Target, a bacterial acylphosphatase: MDKQCHQFMVAGHVQGVGFRYHTAHQGLKLGLTGYAKNLPSGEVEVVACGGLAELDQLHAWLQIGPKTARITKVTRSVSLPRQRYVGFAIL

Starting nanobody (VHH), numbered sequentially along the chain: QLQLQESGPGLVKPSETLSLTCTVSGGYSSDSVYFYGWIRQPPGKGLEWIGHIKQGGFTNYNPSLENRVTISVDTSKNQFSLKLSSVTAADTAVYYCARTEIHLDSGLVRSYRGQGTLVTVSS

Modelled complex:
């Protein structure tokens, strides 16, 4: 009933530092599905689907990230994905 | 033991400001970062994210509410609050407070939520 999808755009030193792996790990532990994708801009696009409480927890974690990353900004918006995601992909 | 308790008026008149406080009973760890947040569920609808404040840092608000919402922390009272201005009947909902803890070394995330309090906006 409360399943939603949100997009998080993550800026900073977030590519090549294990950020997508750790994000996928957190997403799976929270029971979320989606993906973390490196963009040509240097940002990482995170789309996650699941319960709102778990999306809020992911949002908080993304502002911290793994020790190897430096997060400068996380922008969140509601997403209407065109497909169902299985697991939490690294792209 | 961590406990969160919402408090505030259950009835608010249209155009006025909804004001809630969450009292946090529990310790802090220098090994963790904390986020203090609010969510709500209007009758017959899904949960809606309102926003959160990072301890010692920034707020993040739902864009649909951001021009009416303030979340703040009073560390001297172990409390954080929600103010939502210019309310209408659409703001009638069960409001929940929450604290999210992120352990810095492990990245483990834990979250605790209050039991919720109904706020009705009515004349």
């Amino acid at each position: 009933m409360d399943k939603q999808c949100h997009q998080f755009m993550v800026a900073g030193h977030v590519q090549g530092v294990g950020f997508r792996y750790h994000t996928a790990h957190q997403g799976l532990k929270l029971g979320l599905t989606g993906y973390a994708k490196n963009l040509p801009s240097g940002e990482v696009e995170v789309v996650a689907c699941g319960g709102l409480a778990e999306l809020d927890q992911l949002h908080a974690w993304l502002q911290i990230g793994p020790k190897t990353a430096r997060i400068t900004k996380v922008t969140r918006s509601v997403s209407l994905p065109r497909q169902r995601y299985v697991g939490f992909a690294i792209l | 033991q961590l406990q969160l308790q919402e408090s505030g008026p259950g009835l608010v008149k249209p155009s006025e400001t909804l004001s809630l406080t969450c009292t946090v009973s529990g310790g802090y760890s220098s090994d963790s970062v904390y986020f203090y947040g609010w969510i709500r569920q209007p009758p017959g609808k899904g949960l809606e994210w309102i926003g959160h404040i990072k301890q010692g840092g920034f707020t993040n608000y739902n864009p649909s509410l951001e021009n009416r919402v303030t979340i703040s922390v009073d560390t001297s009272k172990n409390q954080f609050s929600l103010k939502l201005s210019s309310v209408t009947a659409a703001d009638t909902a069960v409001y929940y407070c929450a604290r999210t803890e992120i352990h810095l070394d492990s990245g483990l995330v834990r979250s605790y939520r209050g039991q919720g309090t109904l706020v009705t906006v009515s004349s």

All structures and binding effects here come from computation, not measurement.

## Round 1: F58V

Binder Phe58, in CDR2, has no steady contact with the target. If F58V is made, binding is likely to be much poorer. The variant has no reliable pose, and the starting design stays. Contacts do not explain the loss, though the ring may support the shape of CDR2.

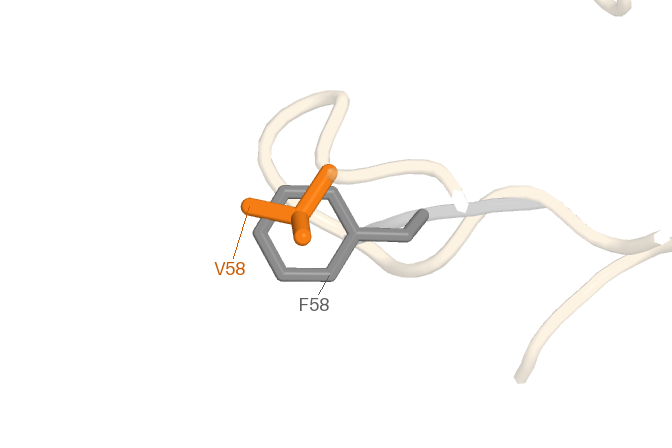
F58V, with the old side chain gray and the new one orange; target residues, otherwise blue, are too distant to be drawn. Each close-up shows one of several predicted models, with close polar atoms joined by dashes; the discussion ignores those that don't recur across predictions.

## Round 2: D105E/V109Y

In the binder's CDR3, Asp105 forms a salt bridge with target Lys67, and Val109 rests against target Gln57 and Trp61. With D105E/V109Y, predicted binding weakens sharply. The binder cannot be placed with confidence, and both replacements are dropped. Glutamate keeps the charge, so the bulky tyrosine seems the likelier cause, but neither is tested alone.

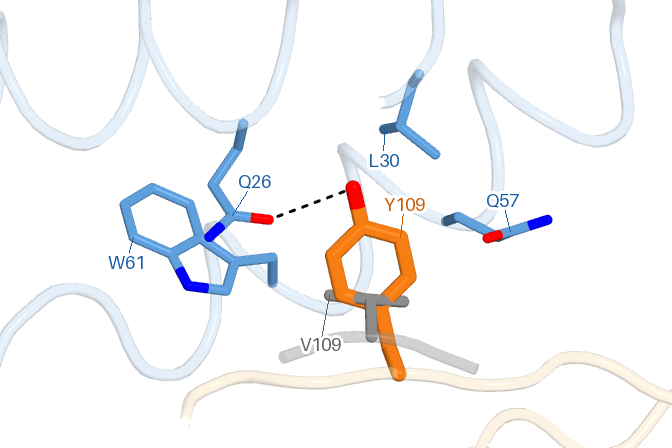
V109Y with target Gln26, Leu30, Gln57 and Trp61.

## Round 3: S111H

Binder Ser111, in CDR3, sits against Gln57 on a target helix. Variant S111H gives a large predicted affinity loss. No dependable pose emerges, and serine stays. An imidazole ring may need more room than this spot offers.

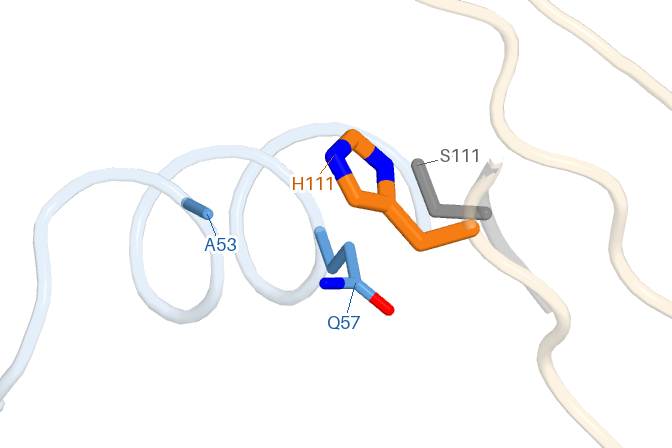
S111H laid onto the earlier design's pose, with target Ala53 and Gln57.

## Round 4: N60L

Binder Asn60, in CDR2, lies against target His59 and hydrogen-bonds to target Gln63. The computed binding call for N60L is a loss. The pose becomes uncertain, and asparagine is retained. Leucine is similar in size but has no amide, which suggests that polarity matters here.

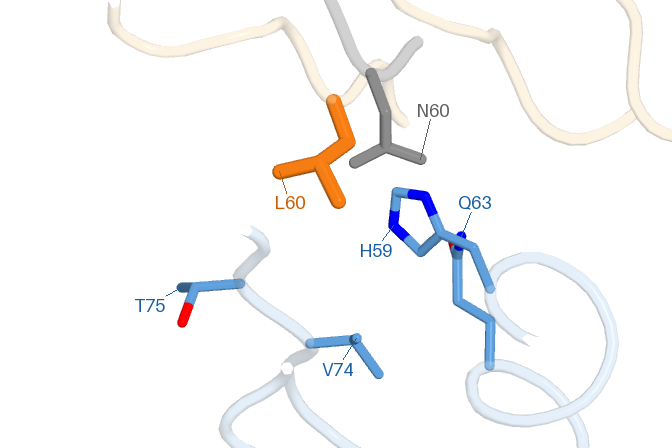
N60L with target His59, Gln63, Val74 and Thr75.

## Round 5: L104R

Binder Leu104, in CDR3, only grazes target Ile64 and Lys67. Variant L104R, modelled against the target, shows a large gain in affinity and becomes the best design so far. Arg104 merely brushes target Lys67, so direct contacts do not account for the gain. A charged side chain may suit this apparently exposed position better than a hydrophobic one.

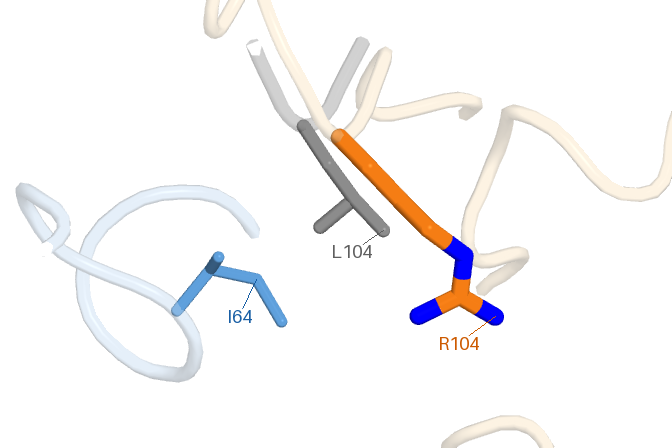
L104R with target Ile64.

## Round 6: G107K

Binder Gly107, in CDR3, makes a backbone hydrogen bond to target Gln26. With G107K, the binder likely ranks below the best design so far. The hydrogen bond gives way to glancing contacts with target Gln26, Trp61, Ile64, Gly65 and Lys67. Glycine, which is kept, probably permits the backbone shape needed for that bond.

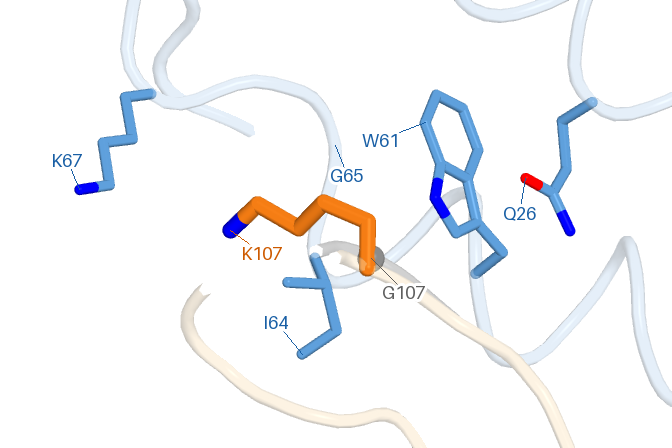
G107K with target Gln26, Trp61, Ile64, Gly65 and Lys67.

## Round 7: G107D/V109Y

Binder Gly107 bonds through its backbone to target Gln26, while binder Val109 meets target Gln57 and Trp61. If G107D/V109Y is made, binding is likely to be far poorer. There is no trustworthy pose, and the pair is set aside. Both variants containing Tyr109 fare badly, hinting at crowding, although losing the glycine could also contribute.

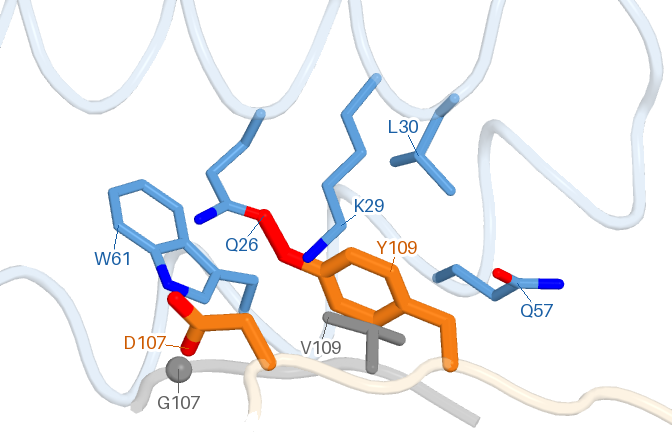
G107D/V109Y with target Gln26, Lys29, Leu30, Gln57 and Trp61.

## Round 8: F58S

Binder Phe58, which makes no lasting target contact, is changed to a small polar residue. With F58S, binding is predicted to weaken. Ser58 also stays clear of the target, while binder His52 picks up contact with target Ala60, neither of which explains the decline. Phenylalanine stays, and the losses with both valine and serine suggest a structural role for its ring.

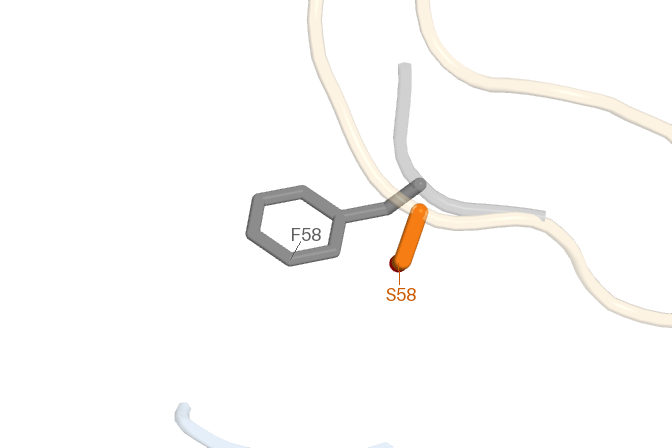
F58S, with no target residue near enough to be drawn.

## Round 9: V33G/I102V

Binder Val33, in CDR1, touches target Ile64, and binder Ile102, in CDR3, covers target Ala60, Trp61 and Ile64. Variant V33G/I102V leads to a predicted affinity loss and is not kept.

Val102 holds the same partners, but Gly33 scarcely reaches target Ile64, and the pose shifts. Binder His52 and Lys54 settle against target Gln63, with Lys54 also hydrogen-bonding to its backbone. In the binder's framework, Ile39 and Leu47 leave target Leu52, and Leu47 loses its backbone hydrogen bond to target Gln4. Removing the Val33 side chain may take away a hydrophobic support and let the binder tilt, though this round cannot separate the two replacements.

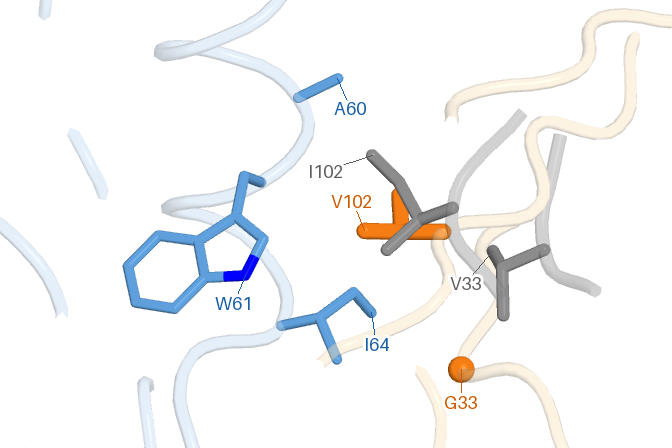
V33G/I102V with target Ala60, Trp61 and Ile64.

## Round 10: F35L

Binder Phe35, in CDR1, lies across Ala60, Gln63 and Ile64 of the target helix. The predicted binding call for F35L is a heavy loss. No convincing complex results, so phenylalanine remains. Leucine is also hydrophobic, but it probably cannot cover the helix as a broad, flat ring does.

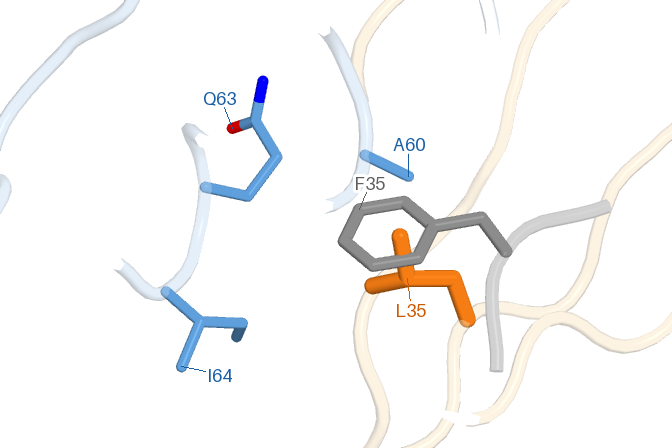
F35L with target Ala60, Gln63 and Ile64.

## Round 11: H52Y/N60L

In the binder's CDR2, His52 and Asn60 both contact target His59, and Asn60 hydrogen-bonds to target Gln63. Modelled against the target, variant H52Y/N60L shows a large loss in affinity. Its pose is unresolved, and neither replacement is kept. N60L alone costs less on the starting design, so the larger ring at position 52 may add a penalty of its own.

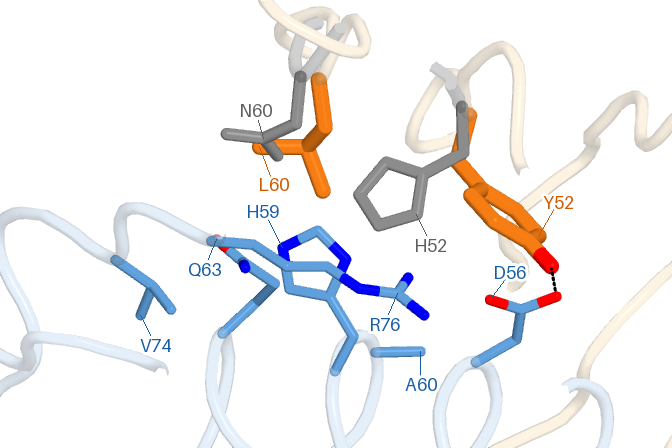
H52Y/N60L with target Asp56, His59, Ala60, Gln63, Val74 and Arg76.

## Round 12: N60E

Binder Asn60, partner to target His59 and Gln63, is changed to a longer, acidic residue. With N60E, the binder likely ranks far below the best design so far. It has no reliable placement and is discarded. Polarity alone appears insufficient, as the extra length or the charge may fit poorly where a short neutral amide sits.

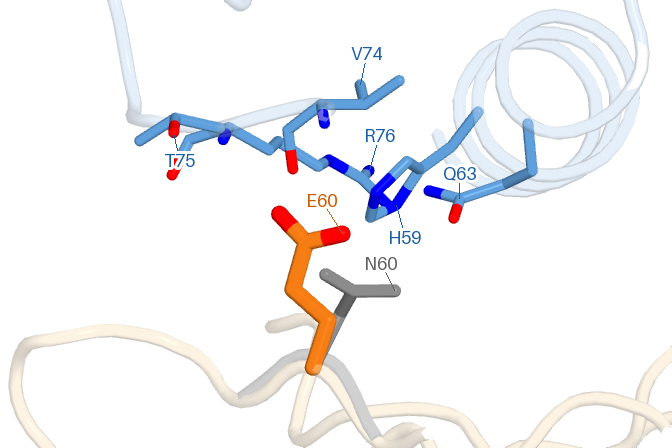
N60E laid onto the earlier design's pose, with target His59, Gln63, Val74, Thr75 and Arg76.

## Round 13: R104F/V109T

Binder Arg104 lightly touches target Lys67, and binder Val109 leans on target Gln57 and Trp61. If R104F/V109T is made, binding is likely to be much weaker. The pose is uncertain, and the pair is rejected. Phenylalanine makes position 104 hydrophobic again, while threonine puts a hydroxyl in place of a methyl near target Trp61. Either could be responsible.

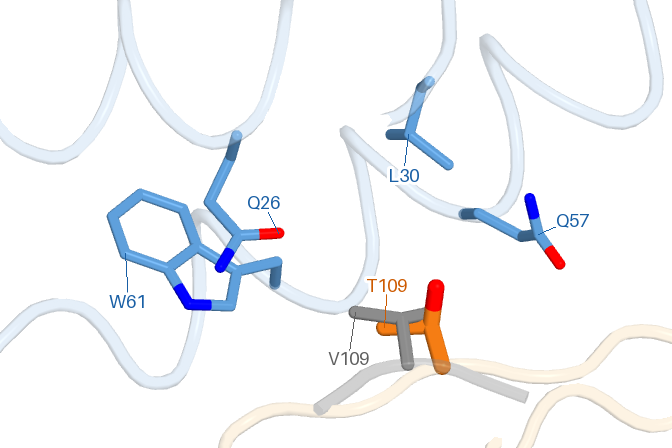
V109T with target Gln26, Leu30, Gln57 and Trp61.

## Round 14: H52W

Binder His52 rests against target His59. With H52W, computed binding weakens greatly. No clear pose is found, and histidine stays. Together with the tyrosine variant, this suggests that there is little room for a larger aromatic ring against this part of the helix.

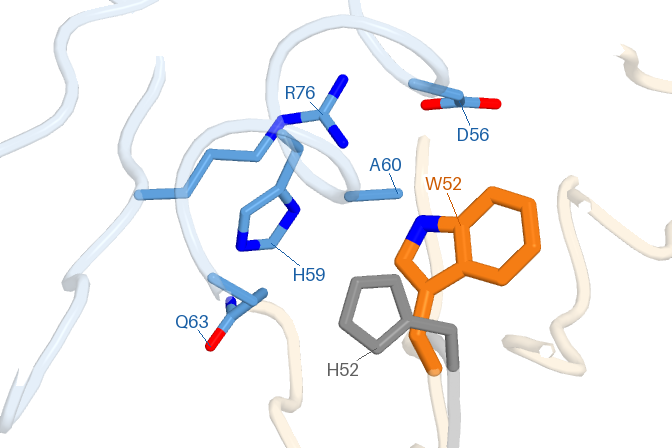
H52W with target Asp56, His59, Ala60, Gln63 and Arg76.

## Round 15: K54M

Binder Lys54, in CDR2, makes only faint contact with target Gln63 and Ile64. Variant K54M brings a steep predicted affinity loss. It cannot be confidently positioned, so lysine is retained. Such light contacts do not explain the size of the effect, but methionine is similarly long and uncharged, so the amino group may matter.

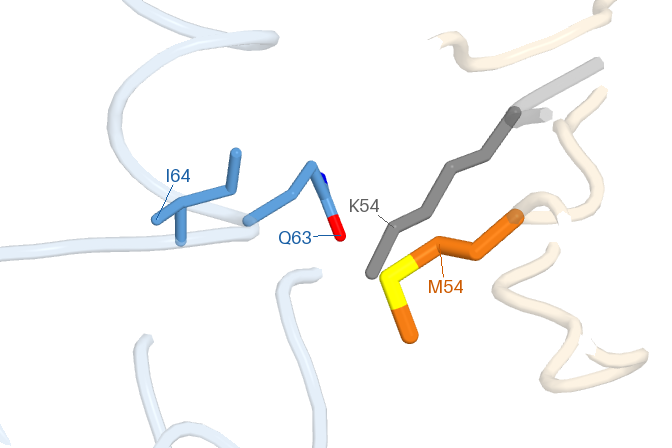
K54M with target Gln63 and Ile64.

## Round 16: S32Y

Binder Ser32, in CDR1, has no consistent target contact. The computed binding call for S32Y is a gain, and it joins L104R in the best design so far. Tyr32 has no steady contact either, leaving the gain unexplained at the interface. It might stabilize the loop that presents binder Val33 and Phe35.

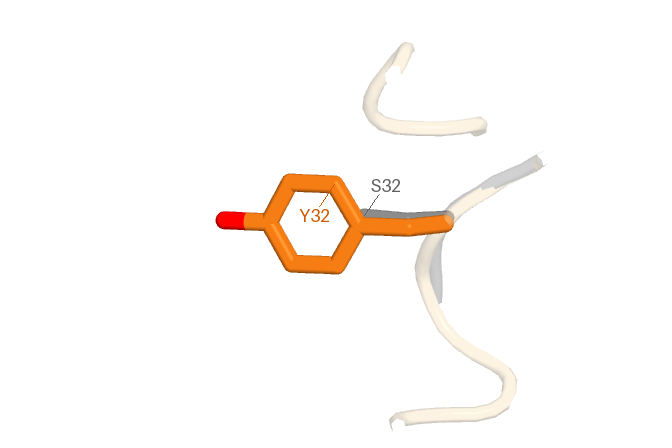
S32Y, with no target residue close enough to be drawn.

## Round 17: R110I

Binder Arg110, in CDR3, just reaches target Gln57. Variant R110I, assessed against the target, shows a large loss in predicted affinity. Ile110 touches the same residue just as lightly, so the contacts offer no explanation. Arginine stays, and its charge or backbone preference may help position its binder neighbours Val109 and Ser111.

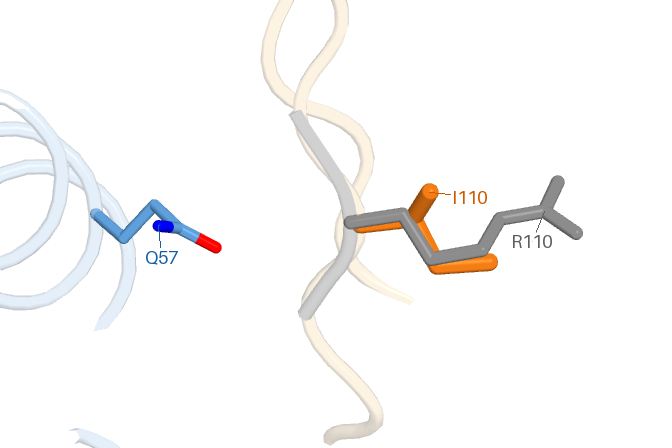
R110I with target Gln57.

## Round 18: N60F

In the best design so far, binder Asn60 lies against target His59, though its hydrogen bond to target Gln63 is not seen. With N60F, the binder likely ranks far below that design. Phe60 still meets target His59, but binder framework residue Trp49 loses its own contact there. The ring may crowd this corner, implying that asparagine, which is kept, suits it in size as well as polarity.

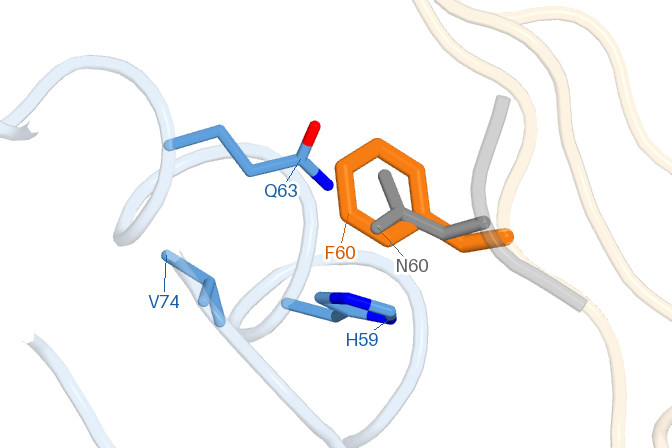
N60F with target His59, Gln63 and Val74.

## Round 19: I102V/D105Y

Binder Ile102 covers target Ala60, Trp61 and Ile64, and binder Asp105 forms a salt bridge with target Lys67. If I102V/D105Y is made, binding is likely to be better, and both replacements are carried forward.

Val102 keeps the same hydrophobic partners, Tyr105 only skims target Lys67, and binder Phe35 loses contact with target Ile64. The salt bridge therefore seems dispensable in this setting, but no new contact explains the gain, and neither replacement can be credited alone. Since Val102 is tolerated here, V33G becomes the likelier cause of the loss in round 9.

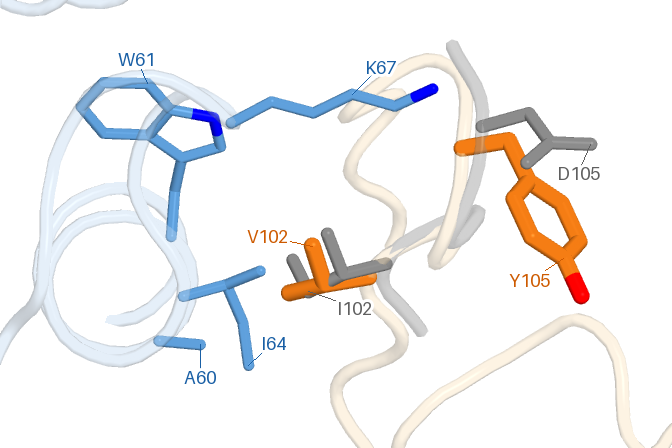
I102V/D105Y with target Ala60, Trp61, Ile64 and Lys67.

## Overall best design

The best design is S32Y/I102V/L104R/D105Y. It is predicted to bind far better than the start, and its interface is modelled with confidence.

Final sequence: QLQLQESGPGLVKPSETLSLTCTVSGGYSSDYVYFYGWIRQPPGKGLEWIGHIKQGGFTNYNPSLENRVTISVDTSKNQFSLKLSSVTAADTAVYYCARTEVHRYSGLVRSYRGQGTLVTVSS

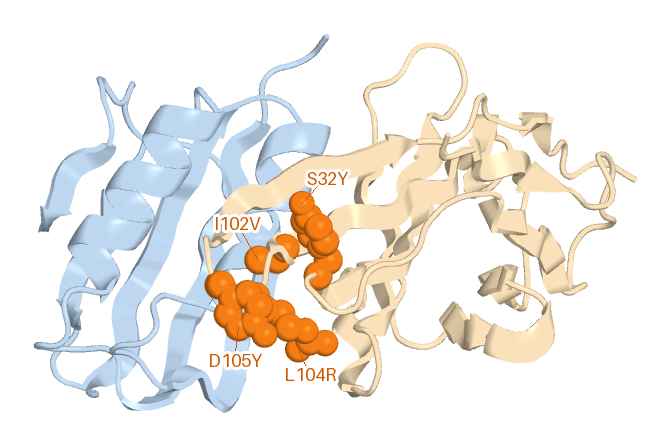
The whole final complex, with the target pale blue, the binder pale orange and side chains that differ from the start as orange spheres.

## What this target wants from a binder

The predictions favor a close fit along the target helix that carries Gln57 to Ile64. Its hydrophobic patch of Ala60, Trp61 and Ile64 is best met by an aromatic ring at binder position 35 and compact branched side chains at 33 and 102. Binder Thr100, Val109 and Ser111 gather around target Gln57, where small residues appear to suit.

Target His59 and Gln63 favor modestly sized polar partners, binder His52 and Asn60, which both hydrogen-bond to Gln63 in the final model. Binder Gly107 supplies a backbone bond to target Gln26. The binder's framework also contributes, although no replacement tests it: Ile39, Leu47 and Trp49 surround target Leu52, Leu47 bonds to target Gln4, and Trp49 reaches target His6 and Arg76.

At binder positions with little or no contact, the predictions favor Arg104, Tyr32 and, alongside Val102, Tyr105. They also favor keeping Lys54, Phe58 and Arg110, so a lightly engaged residue is not necessarily free to change. They disfavor larger rings at 52, histidine at 111, hydrophobic or acidic replacements at 60, leucine at 35 and a charged side chain at 107. On the evidence of paired replacements only, they also disfavor glycine at 33 and tyrosine or threonine at 109.